# Side-chain swaps in a minibinder against ubiquinone biosynthesis O-methyltransferase

The target is ubiquinone biosynthesis O-methyltransferase from Pseudomonadota, and the binder is a 94-residue helical minibinder.

Target sequence: MPRNPAGLNVDPATAAYYAAHAPELAARYEQVASPLASHFAAAFAAGGRVLDVGCGSGRDLTALRAAGFDAFGVEPVDALRAQALRLHPELDGRIATGALPALGEPFGGHFDGVLCSAVLMHLPQAELLDAARALSALLRPHGRLLVSVPLSRGEPLQHDRDADGRLFTPLVPEALQLLFERIGLQPIGRWDADDALQRTGTRWSTLLFERRAADPV

Starting binder: GREERIRRYERERREILAEARRLKRETKSPRGKRLYAILEEMMENAQAPKAVKQRLLNKLVRHVRQGPPELTGENLVLISQTFDIFSKLPSADD

Folding the sequences together gives this model.
Amino acid sequence: MPRNPAGLNVDPATAAYYAAHAPELAARYEQVASPLASHFAAAFAAGGRVLDVGCGSGRDLTALRAAGFDAFGVEPVDALRAQALRLHPELDGRIATGALPALGEPFGGHFDGVLCSAVLMHLPQAELLDAARALSALLRPHGRLLVSVPLSRGEPLQHDRDADGRLFTPLVPEALQLLFERIGLQPIGRWDADDALQRTGTRWSTLLFERRAADPV
Amino acid sequence: GREERIRRYERERREILAEARRLKRETKSPRGKRLYAILEEMMENAQAPKAVKQRLLNKLVRHVRQGPPELTGENLVLISQTFDIFSKLPSADD
């Protein structure tokens, strides 16, 4: 099987959906303020370096920059990166190709904060542990991870896929807290909210973690 | 409606219970067997009173925290499914 150019492992049907609908999704997201922006100042050290993993159309990246953070993004889907640069030309040089679990250290790593909004549920179960480790490795000691995942869905899944074929691996906040705690990230916050796009029956959970010191005994 | 949602959740409960029982039989790790036994007990008590359900949640959390668990993508997903159904089925004292 041919390797992704960056050594990435992306669920093909999910990537295809986002590639095919990138302009429409970007336009919709730009009509709604970042639902996570109210958390950024409490989550991340003021003026810190923040990486947005799965930055999509750049909406959250733009909000991070407006809040004074030195923000960067990684996004595996070419069409979404193109939309981000078209809509937000100031992000040129701040977005790289990359997907969990094999991110390496984009922009040199050692971030004060990592944002991972609406990404983890799109990973196959076999990649979840490596993805969590990759997110932790991007943080400096005491750096913070802000994650969002769906809490509930209005529509049923078939074999963990929606009607468009997108993968939605079952992940609840409580299990994510256990996972991240096991790899050295302390849960320090949780907020549940209705979907910003107002999809019927859809709710989201936002989780905040802090990385413990780099050298546990 | 609500009745149809509950019937769906009960089907999912039975599926999770069957998977937990299968993994309990198949795993060779004592800590893995204990994990799946806790998930089994949770699915057997998914409509118990809130106090019983809270005790079982605490048991799961303590087990995962206390040892070198073999958290894998597979058992993380099963844990997630267990939490989800455990929260969605009505408790006996609702």

The site comprises the target's loop from Thr169 to Val172, a helical stretch from Glu174 to Ile183, and the nearby helical residues Gln125, Leu128, Leu129 and Arg133. All structures and outcomes here are computed rather than measured, so real binding may differ.

Each step makes one swap in the parent, meaning the best design so far. Residues cited with numbers up to 94 are the binder's, and higher numbers are the target's.

## Step 1: p.Glu74Lys

Binder Glu74, on helix 4, only grazes target Gln125. When placed in the parent, p.Glu74Lys leaves predicted binding about where it was. Lysine makes the same marginal contact, which probably explains why reversing the charge matters so little. Glu74 stays.

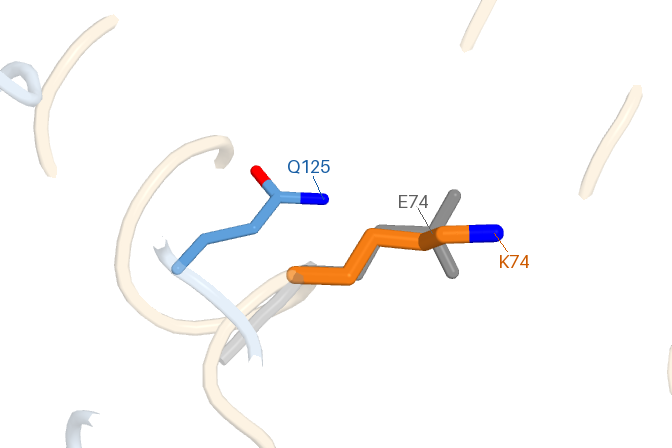
The p.Glu74Lys swap beside target Gln125, with the old side chain in gray, the new one in orange and the target in blue. Each close-up shows one of several predicted models, with close polar atoms joined by dashes; only those that persist from model to model count as bonds in the text.

## Step 2: p.Arg65His

Arg65, on binder helix 3, forms a salt bridge with target Glu181. Basically, p.Arg65His pushes modelled binding sharply downward. Histidine still hydrogen-bonds to Glu181, but it is shorter and mostly uncharged, so the likely cost is the lost charge pairing. The parent keeps arginine.

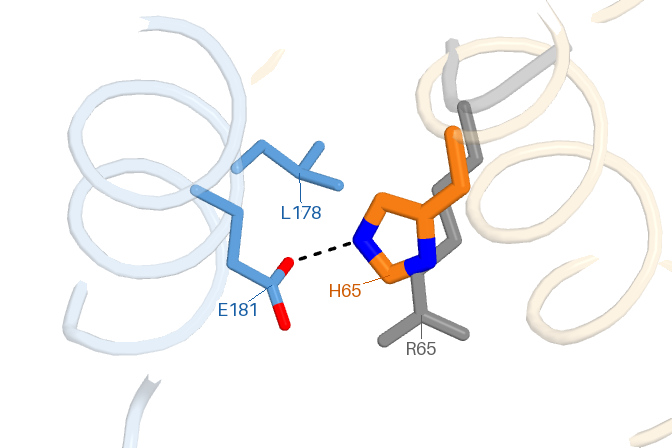
The p.Arg65His swap with target Leu178 and Glu181.

## Step 3: p.Phe83Asn

Phe83, on binder helix 4, rests against target Val172 and Glu174. Versus the parent, p.Phe83Asn is predicted to bind far worse, and it is dropped. The variant cannot be placed reliably on the target, so its contacts are unknown. A small polar amide plausibly fails to replace the ring's nonpolar surface.

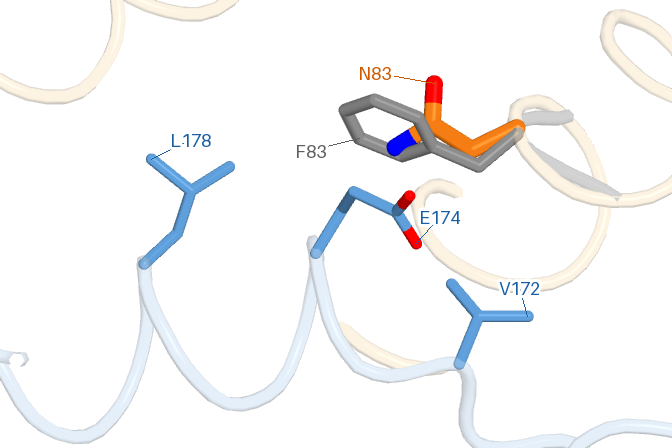
The p.Phe83Asn variant laid onto the parent's pose, with target Val172, Glu174 and Leu178.

## Step 4: p.Val64Ile

Binder Val64, on helix 3, sits against target Leu178 and Arg182 and has a backbone hydrogen bond to the latter. The p.Val64Ile swap is a large loss for computed binding. Isoleucine keeps these same contacts, so they do not explain the result, although its extra carbon might strain a close fit. Valine stays.

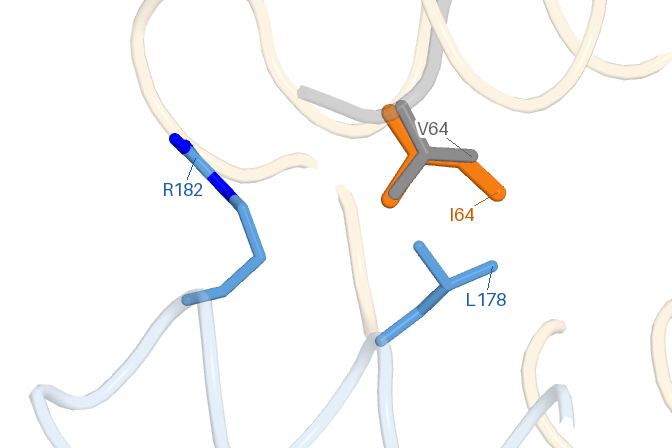
The p.Val64Ile swap with target Leu178 and Arg182.

## Step 5: p.Phe83Met

The parent still has Phe83 against target Val172 and Glu174. Introducing p.Phe83Met into the binder raises its predicted affinity, and this variant becomes the parent.

Methionine keeps those neighbours and also reaches Ala175. Nearby, binder Asp84 now touches Val172, while Ser80 loses its packing against Leu171. A flexible nonpolar chain may follow this surface better than a rigid ring, while supplying the hydrophobic character that asparagine lacks.

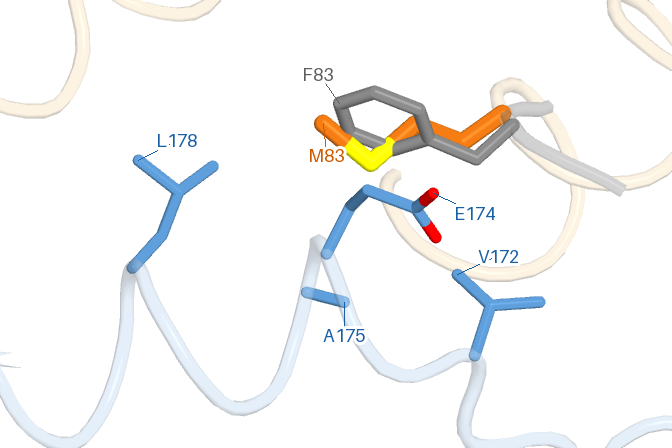
The p.Phe83Met swap with target Val172, Glu174, Ala175 and Leu178.

## Step 6: p.Pro49Ser

Pro49 lies in a binder loop and has no consistent contact with the target. Placed in the parent, p.Pro49Ser leaves expected binding essentially unchanged. Serine does not engage the target either, so any added loop flexibility seems to have little effect on the interface. Proline is retained.

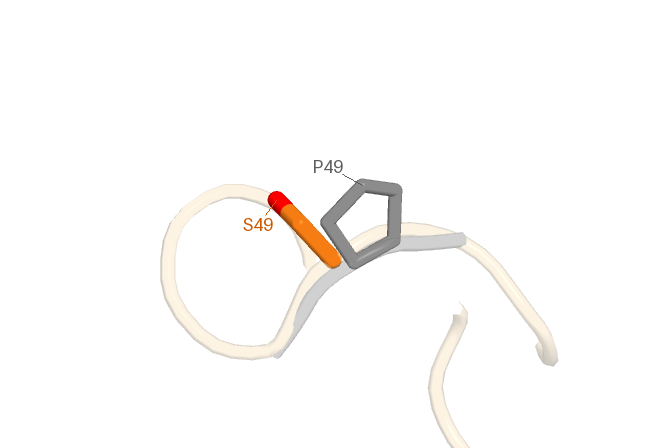
The p.Pro49Ser swap, with no target residue close enough to draw.

## Step 7: p.Val77Phe

Val77, on binder helix 4, nestles against target Gln125 and Pro170. In short, p.Val77Phe pushes predicted binding a long way down, so valine stays. The ring touches the same residues, but binder Gln81 loses its packing against Pro170. Phenylalanine is probably too bulky to let this part of the helix sit closely.

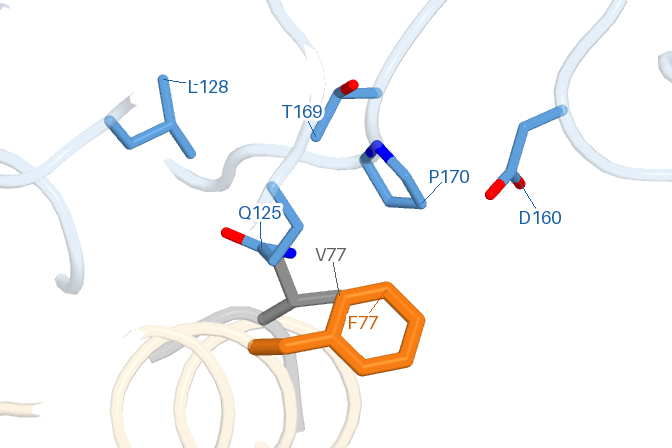
The p.Val77Phe swap among target residues including Gln125, Leu128 and Pro170.

## Step 8: p.Tyr9Arg

Tyr9, on binder helix 1, makes no lasting target contact. Versus the parent, p.Tyr9Arg is modelled to bind about equally well. Arginine also finds no partner, which suggests that the position lies outside the interface. The swap is not kept.

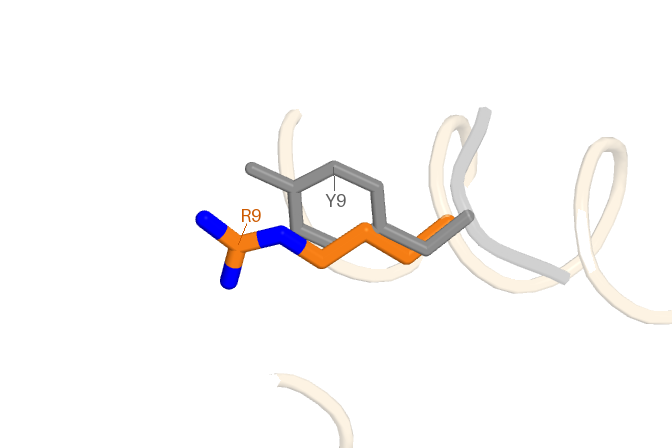
The p.Tyr9Arg swap, with no target residue near enough to show.

## Step 9: p.Gly67Ser

Gly67, in the loop between binder helices 3 and 4, makes a backbone hydrogen bond to target Arg182. The p.Gly67Ser swap is a gain for predicted binding and joins Met83 in the parent.

Ser67 has no stable target contact in this model, and a backbone hydrogen bond to Arg182 appears at binder Pro69 instead. That exchange does not clearly explain the gain. Serine allows fewer backbone conformations than glycine, so it may help settle the loop.

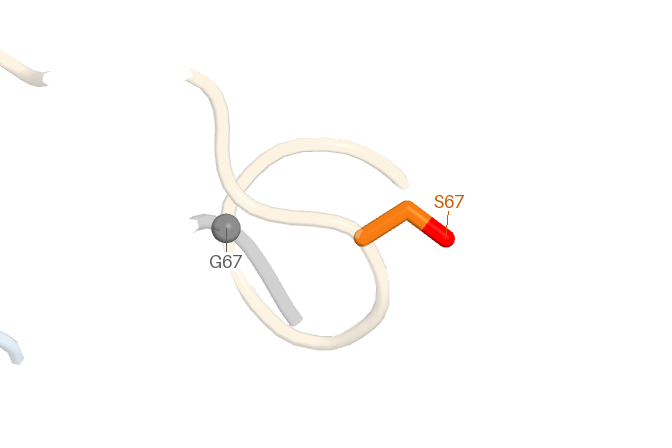
The p.Gly67Ser swap, with no target residue within drawing range.

## Step 10: p.Met83Glu

Binder Met83 lies across target Val172, Glu174 and Ala175. Introducing p.Met83Glu greatly lowers computed affinity, so methionine stays. No dependable pose emerges, but the carboxylate would presumably face nonpolar surface and the like charge of Glu174. Together with asparagine, this points to a need for a hydrophobic side chain here.

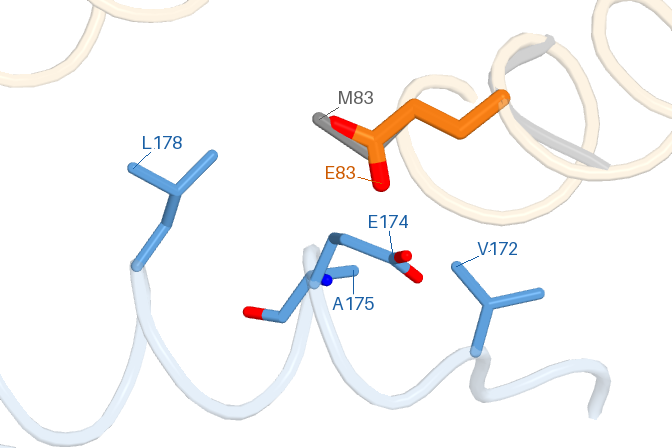
The p.Met83Glu variant laid onto the parent's pose, with target Val172, Glu174, Ala175 and Leu178.

## Step 11: p.Leu76Asp

Leu76, on binder helix 4, tucks against target Leu128, Ala175 and Leu179. When placed in the parent, p.Leu76Asp shifts modelled binding very unfavorably and is discarded.

The binder moves, and Asp76 forms a salt bridge with target Arg182, while binder Val64 and Pro69 lose their backbone hydrogen bonds to that arginine. Burying a charge in a hydrophobic patch is costly, and the new ion pair apparently cannot make up for the leucine's packing.

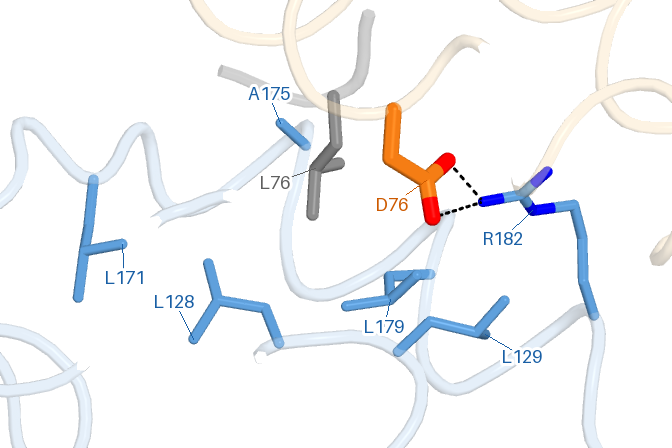
The p.Leu76Asp swap with target residues including Leu128, Ala175, Leu179 and Arg182.

## Step 12: p.Thr72Phe

Thr72, on binder helix 4, only brushes target Leu129. Basically, p.Thr72Phe moves predicted binding almost nowhere, and the parent is unchanged.

The ring lies against target Ala175, Leu178 and Leu179, and binder Glu70 gains a salt bridge with Arg133. However, binder Leu71 comes away from Leu179 and Arg182. The new contacts may simply replace those that are displaced.

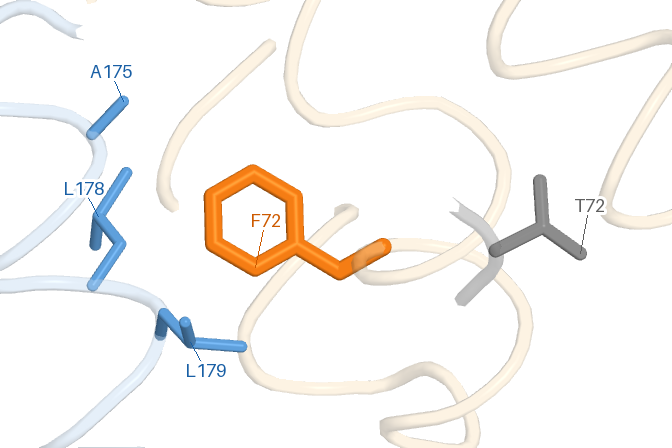
The p.Thr72Phe swap with target Ala175, Leu178 and Leu179, the parent laid onto the new pose.

## Step 13: p.Ala20Ile

Ala20, on binder helix 1, has no regular partner on the target. Versus the parent, p.Ala20Ile is expected to bind about as well, and it is not carried forward. Isoleucine likewise stays out of the interface. Contacts around target Arg182 rearrange, seemingly with little net effect.

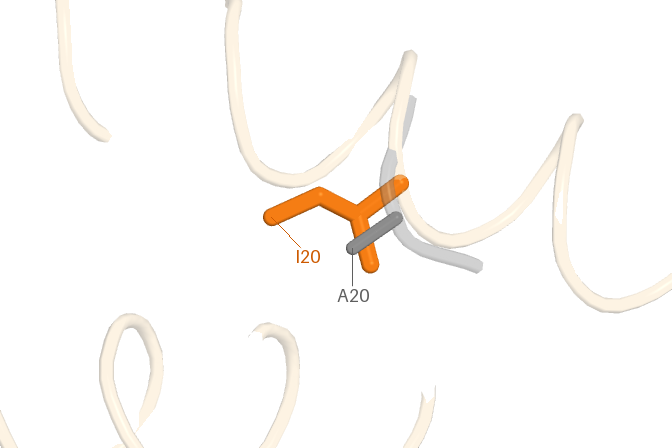
The p.Ala20Ile swap, with no target residue close enough to appear.

## Step 14: p.Val77Gln

Binder Val77 contacts target Gln125 and Pro170. The p.Val77Gln swap is a heavy loss for predicted binding, so valine stays. The pose is too uncertain to read contacts from. Glutamine is longer and polar, and with phenylalanine also disfavored, the position seems to need a compact nonpolar residue.

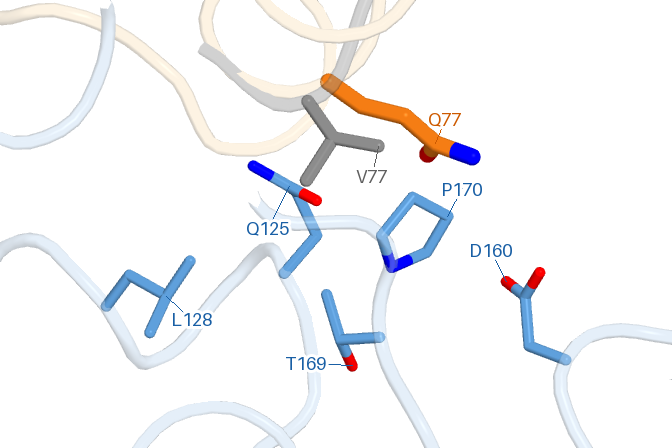
The p.Val77Gln swap among target residues including Gln125, Thr169 and Pro170.

## Step 15: p.Ser80Val

Ser80, on binder helix 4, hydrogen-bonds to the target backbone at Pro170, Leu171 and Val172. Introducing p.Ser80Val steeply lowers modelled affinity, and serine is retained.

Valine touches target Ala175 in a shifted pose, and binder Leu76 loses its own contact there. The likely problem is that valine has no hydroxyl to offer the exposed backbone of the target's loop.

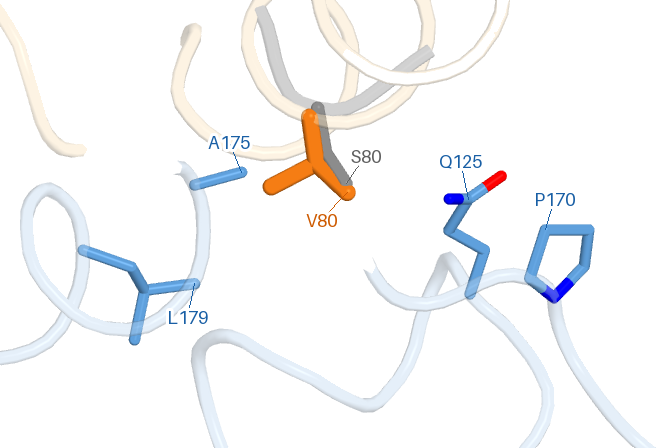
The p.Ser80Val swap with target Gln125, Pro170, Ala175 and Leu179, the parent laid onto the new pose.

## Step 16: p.Thr72Val

Binder Thr72 still makes only glancing contact with target Leu129. Placed in the parent, p.Thr72Val shifts predicted binding favorably and is carried forward.

Val72 sits against target Leu179, which binder Leu71 releases. Binder Val61 meets Leu178, Pro69 meets Leu129, and backbone hydrogen bonding to Arg182 passes from Val64 and Pro69 to Ser67. Valine is roughly threonine with a methyl in place of the hydroxyl, so it may suit this leucine-rich surface without needing the room that phenylalanine takes.

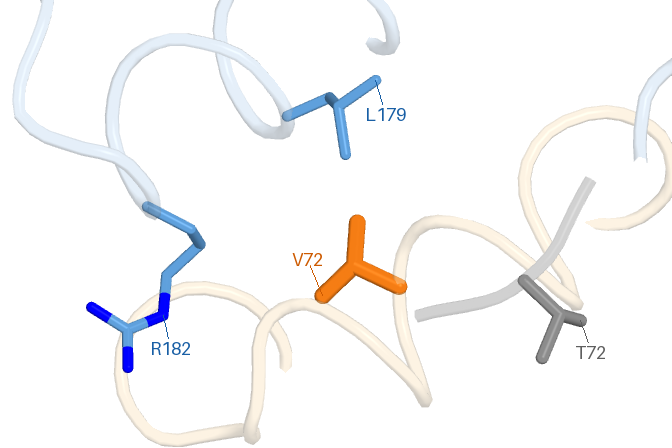
The p.Thr72Val swap with target Leu179 and Arg182, the previous parent laid onto the new pose.

## Step 17: p.Ser80Met

In this parent, Ser80 fits against target Leu171 and Val172 and hydrogen-bonds to the Val172 backbone. Put simply, p.Ser80Met pushes computed binding far downward, so serine stays.

Methionine spreads over target Leu171, Val172, Ala175 and Leu176, but the hydrogen bond is gone, and binder Pro69 and Glu70 lose contact with Leu129. As with valine, a larger nonpolar group appears to be a poor substitute for a small hydrogen-bond donor.

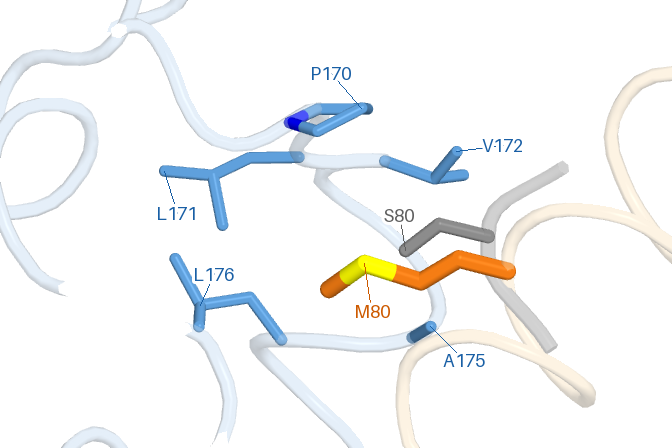
The p.Ser80Met swap with target Pro170, Leu171, Val172, Ala175 and Leu176.

## Step 18: p.Gln81Met

Gln81, on binder helix 4, just skims target Pro170. Versus the parent, p.Gln81Met is predicted to bind about equally well. Methionine's contact is just as faint, probably too slight for its hydrophobicity to matter. Glutamine stays.

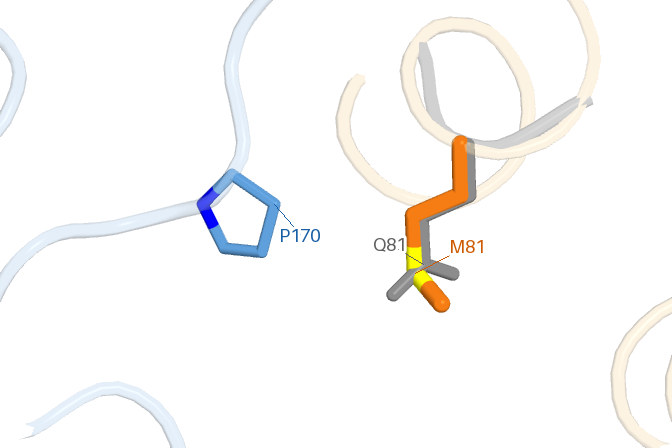
The p.Gln81Met swap beside target Pro170.

## The resulting design: p.Gly67Ser/p.Thr72Val/p.Phe83Met

The best design of the series is the parent from step 16. It is predicted to bind far better than the start, and its interface is modelled with confidence.

Final binder: GREERIRRYERERREILAEARRLKRETKSPRGKRLYAILEEMMENAQAPKAVKQRLLNKLVRHVRQSPPELVGENLVLISQTMDIFSKLPSADD

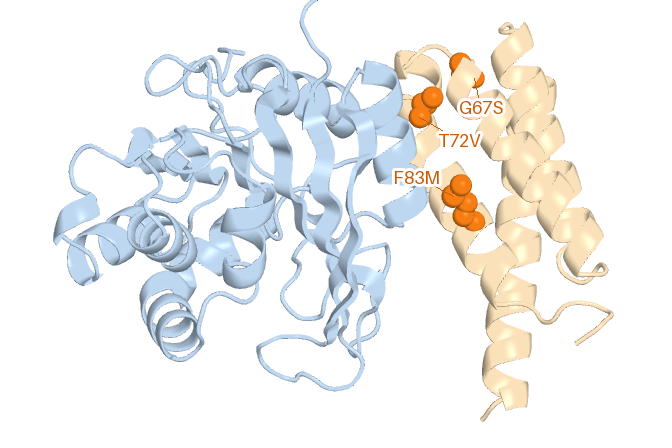
The whole final complex, with the target in pale blue, the binder in pale orange and the side chains that differ from the start as orange spheres.

## What this target wants from a binder

The predictions favor a helix 4 face with closely sized nonpolar side chains. Binder Leu76 covers target Leu128, Leu171, Ala175 and Leu179. Compact valines suit position 72, against Leu179, and position 77, against Gln125 and Pro170, while flexible Met83 suits the surface around Val172. On helix 3, Val61 and Val64 meet target Leu178.

They also favor specific polar partners. Binder Ser80 offers a small hydroxyl to the target's loop backbone, and Arg65 supplies a positive charge for Glu181. Serine is preferred to glycine at position 67, in the loop whose backbone engages Arg182. The final model also pairs binder Glu70 with Arg133, although no swap tests that residue. The swaps at binder positions 9, 20, 49, 74 and 81 make little predicted difference.

The predictions argue against polar or acidic replacements at binder positions 76, 77 and 83, extra bulk at 64 and 77, histidine in place of Arg65, and trading the Ser80 hydroxyl for hydrophobic contact.